A binder for this site on a putative tRNA amidotransferase domain protein has to satisfy a mixed surface. Nonpolar side chains on the target's helices lie among arginines, glutamates and other polar groups, so covering the former risks taking water from the latter without offering anything in return.

The target sequence is: MSLIEKLNNDALAARKAAMRKEAGGEHAVLLATVAADAAMIAKNDRQTPGRDVTDEDVVATLKKHIGGIDTTLAELTKRGRSEEEQSRFIVERRRLEAYLPQTLSGGDLTDAIHATAAKLGVDLHVKSTKAIVADLQEQFPGQIDSSEVARYLKNV

The starting minibinder, which presents two helices to the site, is: DDAKEALEAFYREQIRPYKKLVEELKESGAPPRTYEYLRYRVKKYREQYRDFIEQLEEEEEDD

Co-folded model of the target and the binder:
């Protein structure tokens, strides 16, 4: 099942819950918005306008929304707002994260870092983080946590 | 009619926290980028509420 199919199914279920005034209906608008935004990327593609939505479109859209939520949470934290006041956004963030592909971690990540450094001919050092991350993100779209790469390279 | 009023109240309550936070951030002088996403969310809530009402009205006309 594609990410867009799962997202649309979940949005429909949330909309039905909203119509029945049941729990879960509060997410209907969020999920429908992400689905529509992802579809708009495919519709407006410069090379193949009107193409079908891909998992990559959905991942990009999810990350954009998570980024907006993170900006909101950062501002609330800066202003000393309570965790209770932030809870809606935390729940939304977790709900969107559940759709993302799993990030490379542990040995898989460290093996990929070492192989990439060797491929690029760069030192296994924090100064090489930018180059290594850029190549890793090309190899493993959506699966690279740049902070984890930087952390590893700092402690090598 | 009662269903429409209940649905309107539901969506209004869904929008309210986002609208309130946008107003608070603007009044406090926060940079627009910090609440730009929230404004987008309010816009999408309103659009989906309209679509939802239109869908319900079409279903009522199907007898």
């Amino acid at each position: 099942m594609s990410l867009i199919e799962k997202l649309n199914n979940d949005a429909l279920a949330a909309r039905k819950a909203a119509m029945r005034k049941e729990a879960g209906g509060e997410h209907a608008v969020l999920l429908a918005t992400v689905a529509a935004d992802a579809a708009m990327i495919a519709k407006n593609d410069r090379q193949t306008p009107g193409r079908d939505v891909t998992d990559e479109d959905v991942v990009a859209t999810l990350k954009k929304h998570i980024g907006g939520i993170d900006t909101t949470l950062a501002e609330l934290t800066k202003r000393g707002r309570s965790e209770e006041e932030q809870s809606r956004f935390i729940v939304e963030r977790r709900r969107l994260e559940a759709y993302l592909p799993q990030t490379l971690s542990g040995g898989d990540l460290t093996d990929a870092i070492h192989a990439t450094a060797a491929k690029l001919g760069v030192d296994l050092h924090v100064k090489s983080t930018k180059a290594i991350v850029a190549d890793l993100q090309e190899q493993f779209p959506g699966q690279i946590d740049s902070s984890e790469v930087a952390r590893y390279l700092k402690n090598v | 009619d009662d269903a429409k009023e209940a649905l309107e109240a539901f969506y209004r309550e869904q929008i309210r926290p986002y609208k309130k936070l946008v107003e608070e951030l603007k009044e406090s002088g926060a940079p627009p980028r910090t609440y730009e996403y929230l404004r987008y969310r309010v816009k999408k809530y309103r659009e989906q509420y309209r679509d939802f009402i239109e869908q319900l009205e079409e279903e009522e006309e199907d007898d």

All structures and outcomes here come from computation, and none has been measured. Mutations always belong to the binder, and each variant is compared with the parent sequence, the best design so far.

The first variant combines p.Ile15Arg, at a first-helix position with no stable target contact, and p.Gln48Ile in the second helix. Gln48 rests on target Val29 and hydrogen-bonds to its backbone and to Thr33. In this binder, the pair is predicted to boost binding, and both mutations enter the parent sequence. Arg15 stays clear of the target, while Ile48 packs against target Val29 and Ala32. A branched hydrocarbon plausibly suits that nonpolar patch better than an amide, although neither mutation is tested alone.

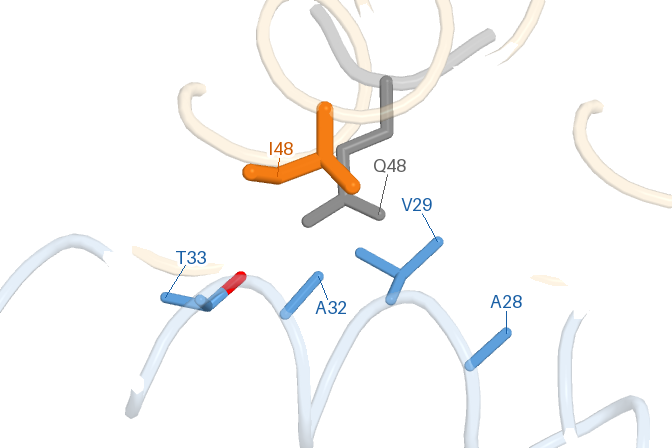
Close-up of p.Gln48Ile, with the old side chain gray, the new one orange, and target Ala28, Val29, Ala32 and Thr33 blue. In every panel, a dashed line is a polar contact in that particular model; the discussion ignores those that don't recur across predictions.

Next come p.Phe10Tyr and p.Gly29Ala. Phe10, in the first helix, lies against target Ala18, Gly25 and Glu26, while the loop residue Gly29 grazes Arg79. The resulting binder is predicted to be on par with the parent sequence, which stays. Tyr10 hydrogen-bonds to the backbone of target Gly25 and Glu26, and Ala29 finds no partner. The new bonds may only repay the cost of stripping water from the hydroxyl.

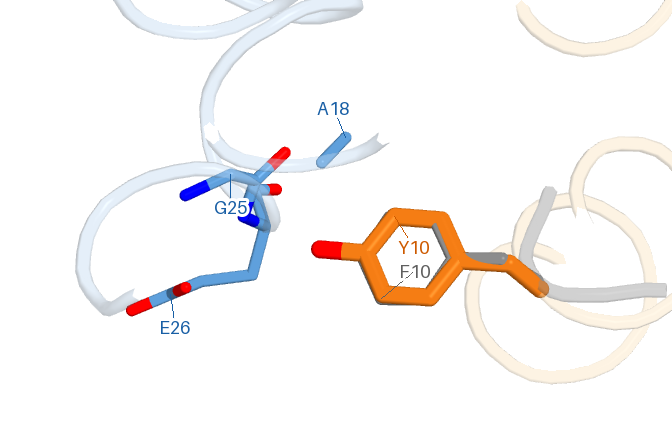
Close-up of p.Phe10Tyr with target Ala18, Gly25 and Glu26.

The mutations p.Ser28Gln and p.Gln55Ala replace hydrogen-bonding residues on opposite helices: Ser28 bonds to target Arg79, and Gln55 to target Arg15. With both, the binder is expected to bind much as before, and neither is kept. The replacements only brush the target, suggesting that these bonds, probably in competition with water, contribute little.

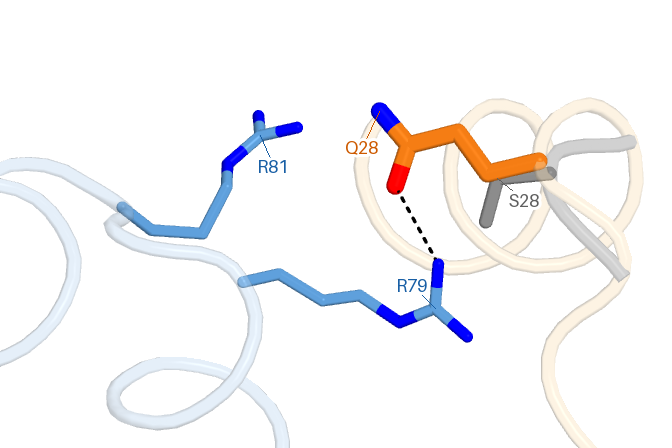
Close-up of p.Ser28Gln with target Arg79 and Arg81.

Another variant pairs p.Tyr37Leu with p.Leu56Arg, both in the second helix. Tyr37 hydrogen-bonds to target His65 and covers His65, Gly68 and Ile69, while Leu56 touches Met19. The computed result is a regression from the parent sequence. Arg56 still meets target Met19, but Leu37 keeps only Gly68 and Ile69. Losing His65 is a plausible cause, though the added charge could also matter.

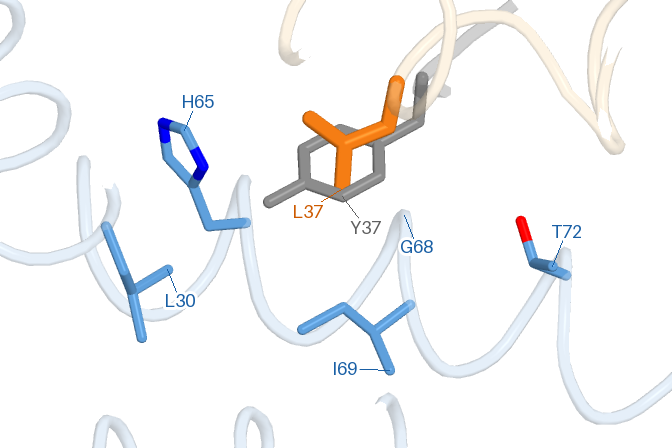
Close-up of p.Tyr37Leu with target Leu30, His65, Gly68, Ile69 and Thr72.

In the first helix, p.Leu21Pro replaces a residue packed against target Leu76 and Phe89, and p.Leu25Gln one that skims Glu75 and Arg79. In this variant, predicted recognition of the target is poorer than in the parent sequence. Pro21 touches target Leu76 and Arg81 but leaves Phe89, and Gln25 takes over from binder Ser28 in bonding to Arg79. Proline lacks the backbone amide hydrogen a helix needs, so distortion may compound the lost packing.

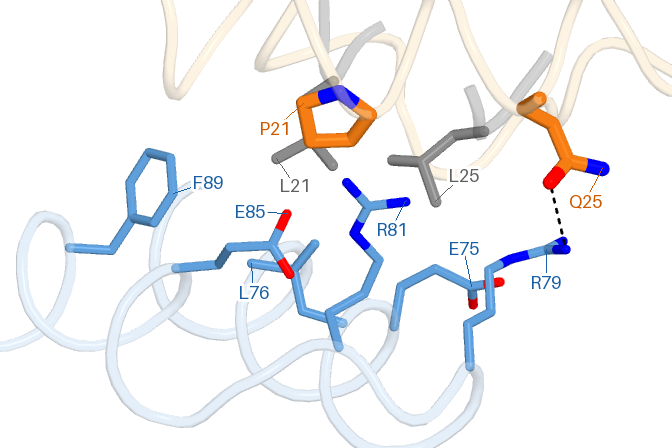
Close-up of p.Leu21Pro and p.Leu25Gln with target residues including Leu76, Arg79 and Phe89.

The same leucine changes in p.Leu25Lys, now alongside p.Glu24Gln. Glu24 forms a salt bridge with target Arg81 but also sits near the like-charged Glu85. Together, the mutations reduce predicted binding. Gln24 hardly reaches target Arg81, Lys25 pairs with Glu75, and binder Tyr18, Ser28 and Thr34 lose contacts. The new salt bridge apparently cannot offset these losses, perhaps because lysine also brings positive charge toward the target's arginines.

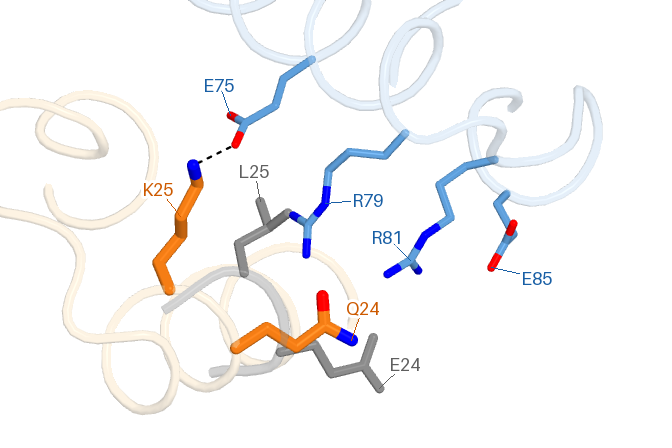
Close-up of p.Glu24Gln and p.Leu25Lys with target Glu75, Arg79, Arg81 and Glu85.

In the second helix, p.Arg41Asn and p.Gln55Trp alter the residues that form a salt bridge with target Glu92 and a hydrogen bond with target Arg15, respectively. The models make this likely a poorer binder than the parent sequence. Asn41 has no stable contact, and Trp55 settles on target Leu12. Since an earlier variant tolerates losing the Gln55 bond, the broken salt bridge is the stronger suspect, though tryptophan may carry its own cost.

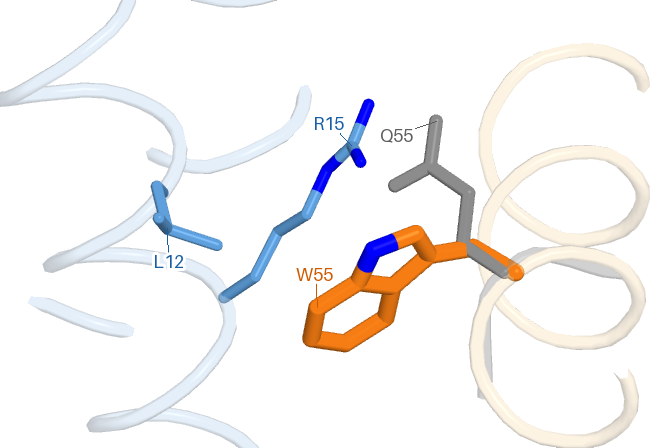
Close-up of p.Gln55Trp with target Leu12 and Arg15.

The loop between the helices receives p.Gly29Thr and p.Ala30Val. Both original residues graze target Arg79, and Ala30 also grazes Glu75. With these mutations, the binder is predicted to hold the target less avidly. Yet the Thr29 backbone bonds to target Arg79, and Val30 packs on Glu75, displacing binder Thr34. The contacts offer no clear explanation; two beta-branched residues may strain the turn.

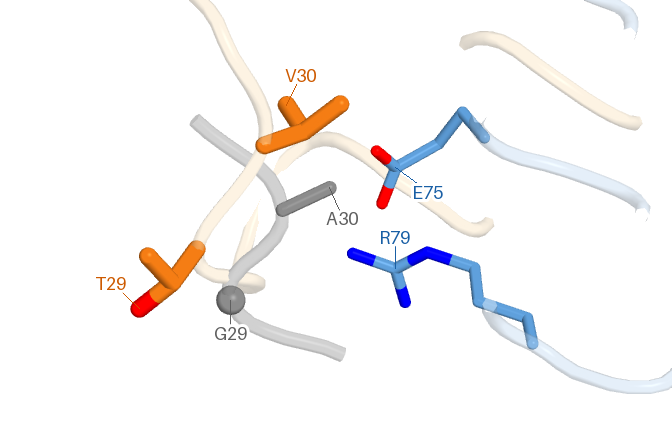
Close-up of p.Gly29Thr and p.Ala30Val with target Glu75 and Arg79.

The pair p.Tyr45His and p.Phe52Trp exchanges rings on the second helix, where Tyr45 touches target Val29 and Phe52 touches Arg15 and Met19. The computed result is an improvement on the parent sequence, and both are carried forward. His45 retains target Val29, while Trp52 leaves Met19 and spans Arg15, Ala28 and Val29. The broader indole may cover these small nonpolar residues more fully, but the gain belongs to the pair.

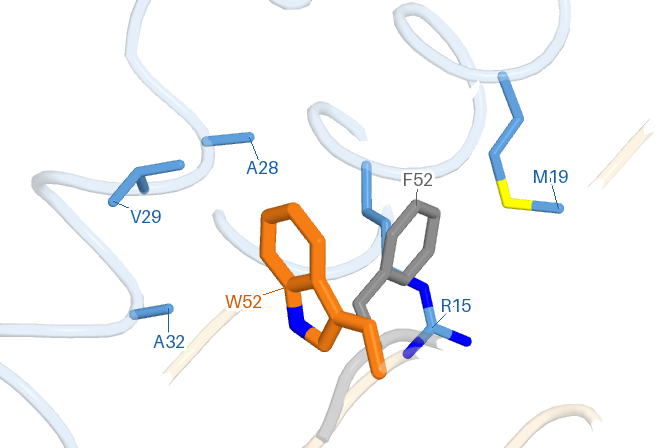
Close-up of p.Phe52Trp with target Arg15, Met19, Ala28, Val29 and Ala32.

The single mutation p.Lys20Arg affects a first-helix residue with no lasting target contact. In this variant, predicted recognition is about equal to that of the parent sequence, which is retained. Arg20 also stays away from the target, so exchanging one positive charge for another probably goes unnoticed.

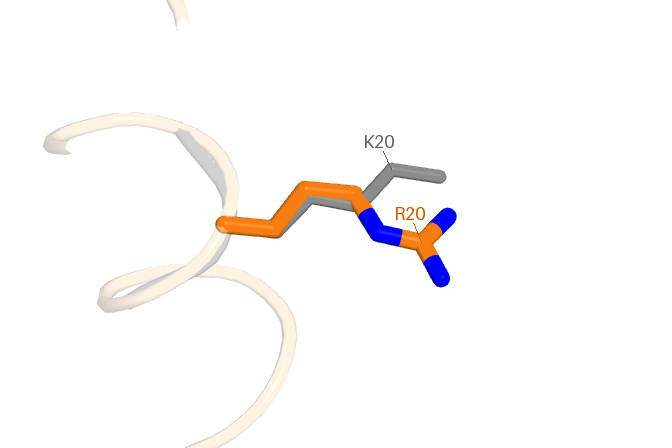
Close-up of p.Lys20Arg, with no target residue near enough to draw.

Now p.Tyr37Leu appears alone, again replacing the ring that bonds to target His65 and covers Gly68 and Ile69. In this binder, it is predicted to reduce binding. Leu37 touches target His65 and Gly68 but loses Ile69 and the hydrogen bond. Both leucine variants lack that bond and cover less of the target helix, suggesting that tyrosine's hydroxyl, its broad ring or both are useful.

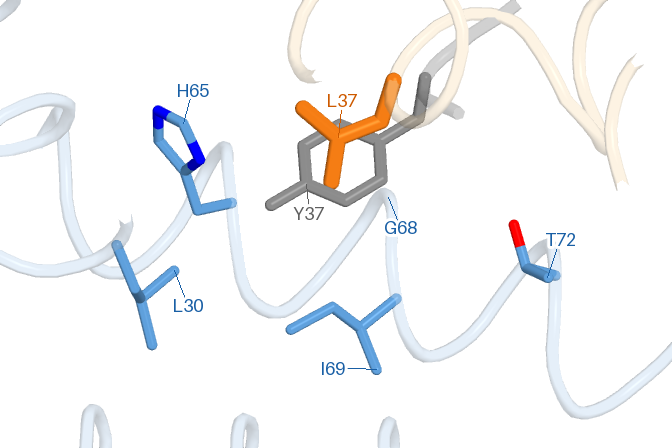
Close-up of p.Tyr37Leu with target Leu30, His65, Gly68, Ile69 and Thr72.

The mutation p.Tyr49Ala shortens a second-helix side chain that has no steady partner on the target. This is likely a better binder than the parent sequence in the models, and it becomes the new parent sequence. Ala49 makes no contact either. Elsewhere, binder Tyr11 regains target Val29 and Leu25 regains Arg79, while Ala6, Phe10 and Lys44 lose contacts. The effect seems indirect: alanine may stabilize the helix or let its neighbors settle differently.

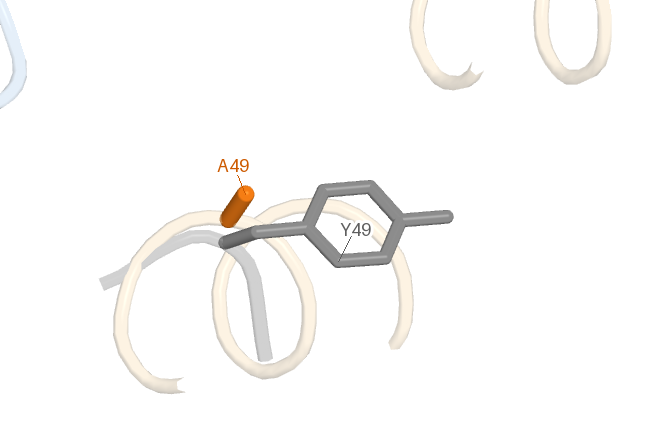
Close-up of p.Tyr49Ala, with no target residue near enough to draw.

Back in the first helix, p.Ala6Leu changes a residue that brushes target Lys21, and p.Pro17Gln one that rests on Arg88. With both, the binder is expected to bind less avidly. Leu6 packs against target Lys21, but Gln17 scarcely meets Arg88, and binder Tyr18 stops packing on Glu92. This proline may shape the helix so that its neighbors fit, although the two mutations are not separated.

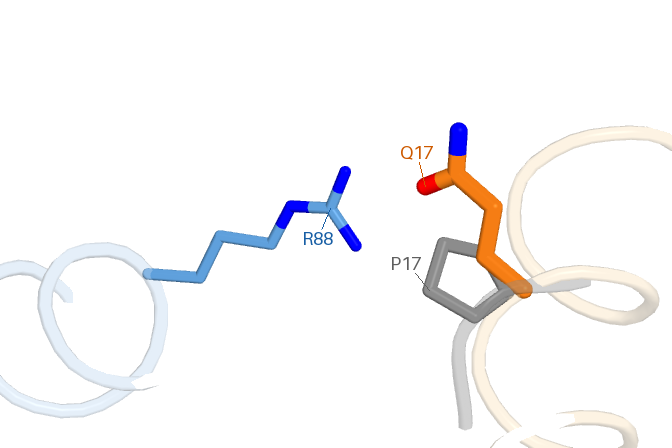
Close-up of p.Pro17Gln with target Arg88.

With p.Gln55Glu, an acid replaces the amide that hydrogen-bonds to target Arg15. The computed result is essentially no change from the parent sequence, so glutamine stays. Glu55 forms a salt bridge with that arginine, but surrounding water probably screens much of the attraction.

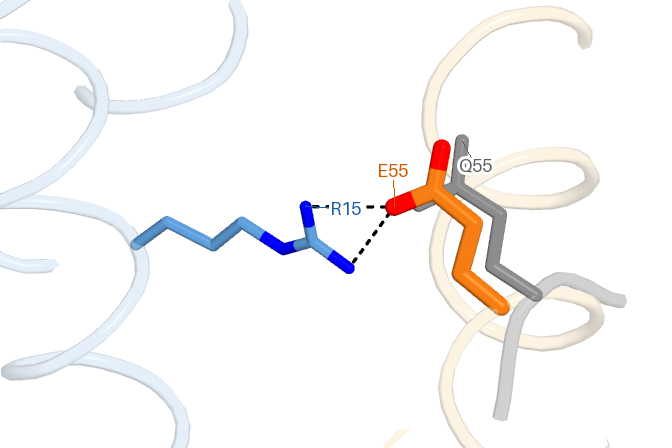
Close-up of p.Gln55Glu with target Arg15.

Next, p.Phe10Leu and p.Lys44Phe alter residues that pack against target Ala18 and Thr33, respectively. In this variant, predicted recognition is far poorer than in the parent sequence. Leu10 still reaches target Ala18, but Phe44 has no stable contact. Binder Ile48 loses target Val29, and Gln14 moves onto it. This suggests a shifted binding arrangement that disturbs the nonpolar patch, and either mutation could be responsible.

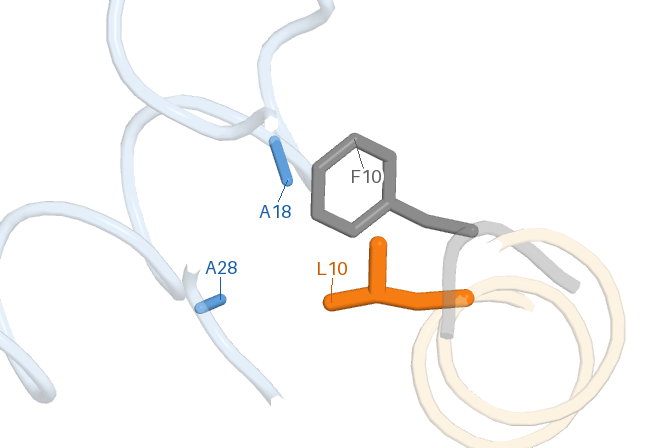
Close-up of p.Phe10Leu with target Ala18 and Ala28, the old binder overlaid on the new pose.

The pair p.Glu27Ala and p.Thr34Ala trims a first-helix residue with no stable contact and a second-helix residue lying against target Glu75. In this binder, the pair does not appreciably alter predicted binding, and it is not kept. Ala27 remains free and Ala34 still touches target Glu75, so the threonine hydroxyl appears dispensable.

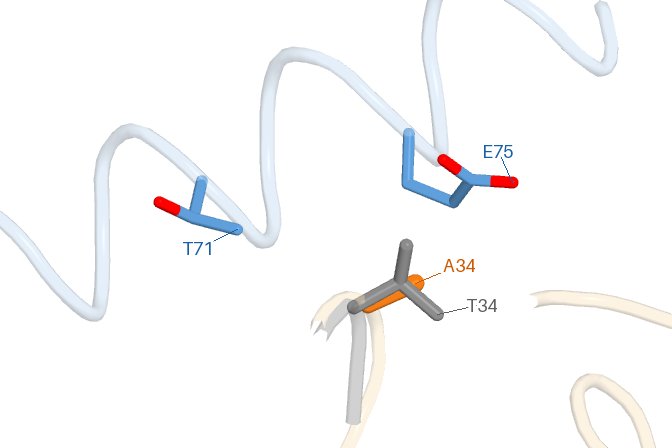
Close-up of p.Thr34Ala with target Thr71 and Glu75.

Another variant joins p.Arg33Lys, at a second-helix position grazing target Thr71, with p.Gln55Glu at the hydrogen bond to target Arg15. The models place it roughly on par with the parent sequence, which stands. Lys33 is just as marginal a contact, and the Glu55 salt bridge again brings no evident benefit.

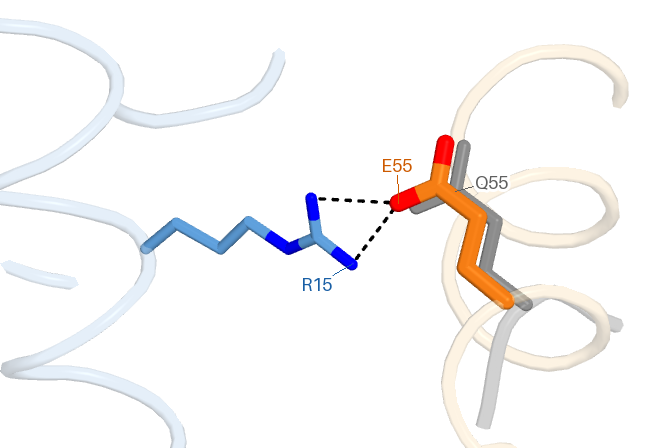
Close-up of p.Gln55Glu with target Arg15.

The same p.Gln55Glu, opposite target Arg15, also accompanies p.Lys44Met, where the lysine lies against target Thr33. With these mutations, the binder is expected to bind much as before, and neither is adopted. Glu55 forms its salt bridge and Met44 preserves the Thr33 contact, suggesting that a flexible chain matters more at position 44 than a charge.

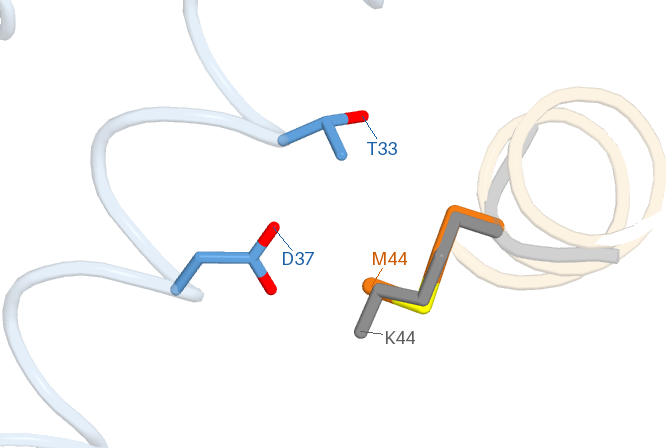
Close-up of p.Lys44Met with target Thr33 and Asp37.

The best design carries p.Ile15Arg, p.Tyr45His, p.Gln48Ile, p.Tyr49Ala and p.Phe52Trp. It is predicted to bind far better than the starting design, with a confidently modelled interface.

Its sequence is: DDAKEALEAFYREQRRPYKKLVEELKESGAPPRTYEYLRYRVKKHREIARDWIEQLEEEEEDD

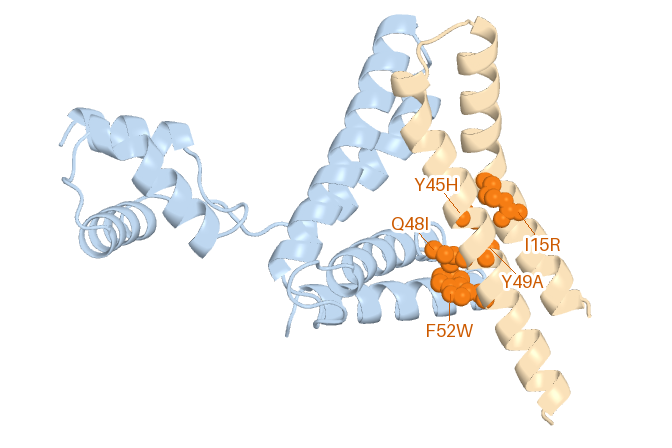
The final complex, with the target pale blue, the binder pale orange and the mutated side chains as orange spheres.

For this target, the predictions favor nonpolar coverage of its Ala28, Val29 and Ala32, supplied by binder Ile48 and Trp52, with His45 and Tyr11 alongside. They favor tyrosine at binder position 37 against target His65, Gly68 and Ile69, and a small residue at position 49. Around target Leu76 and Phe89, the preferred design keeps Leu21, supported by Tyr18 and Leu38, which are never varied. Evidence from paired mutations also supports retaining binder Arg41 opposite target Glu92, Glu24 opposite Arg81, Pro17 against Arg88, an aromatic ring at position 10 and a flexible chain at position 44.

The predictions disfavor leucine at binder position 37 and, as tested in pairs, proline at 21, polar residues at 25, beta-branched residues in the loop, and especially Leu10 with Phe44. Extra hydrogen bonds or salt bridges at positions 10 and 55 bring no predicted gain, so a new polar contact is not enough to make a design better.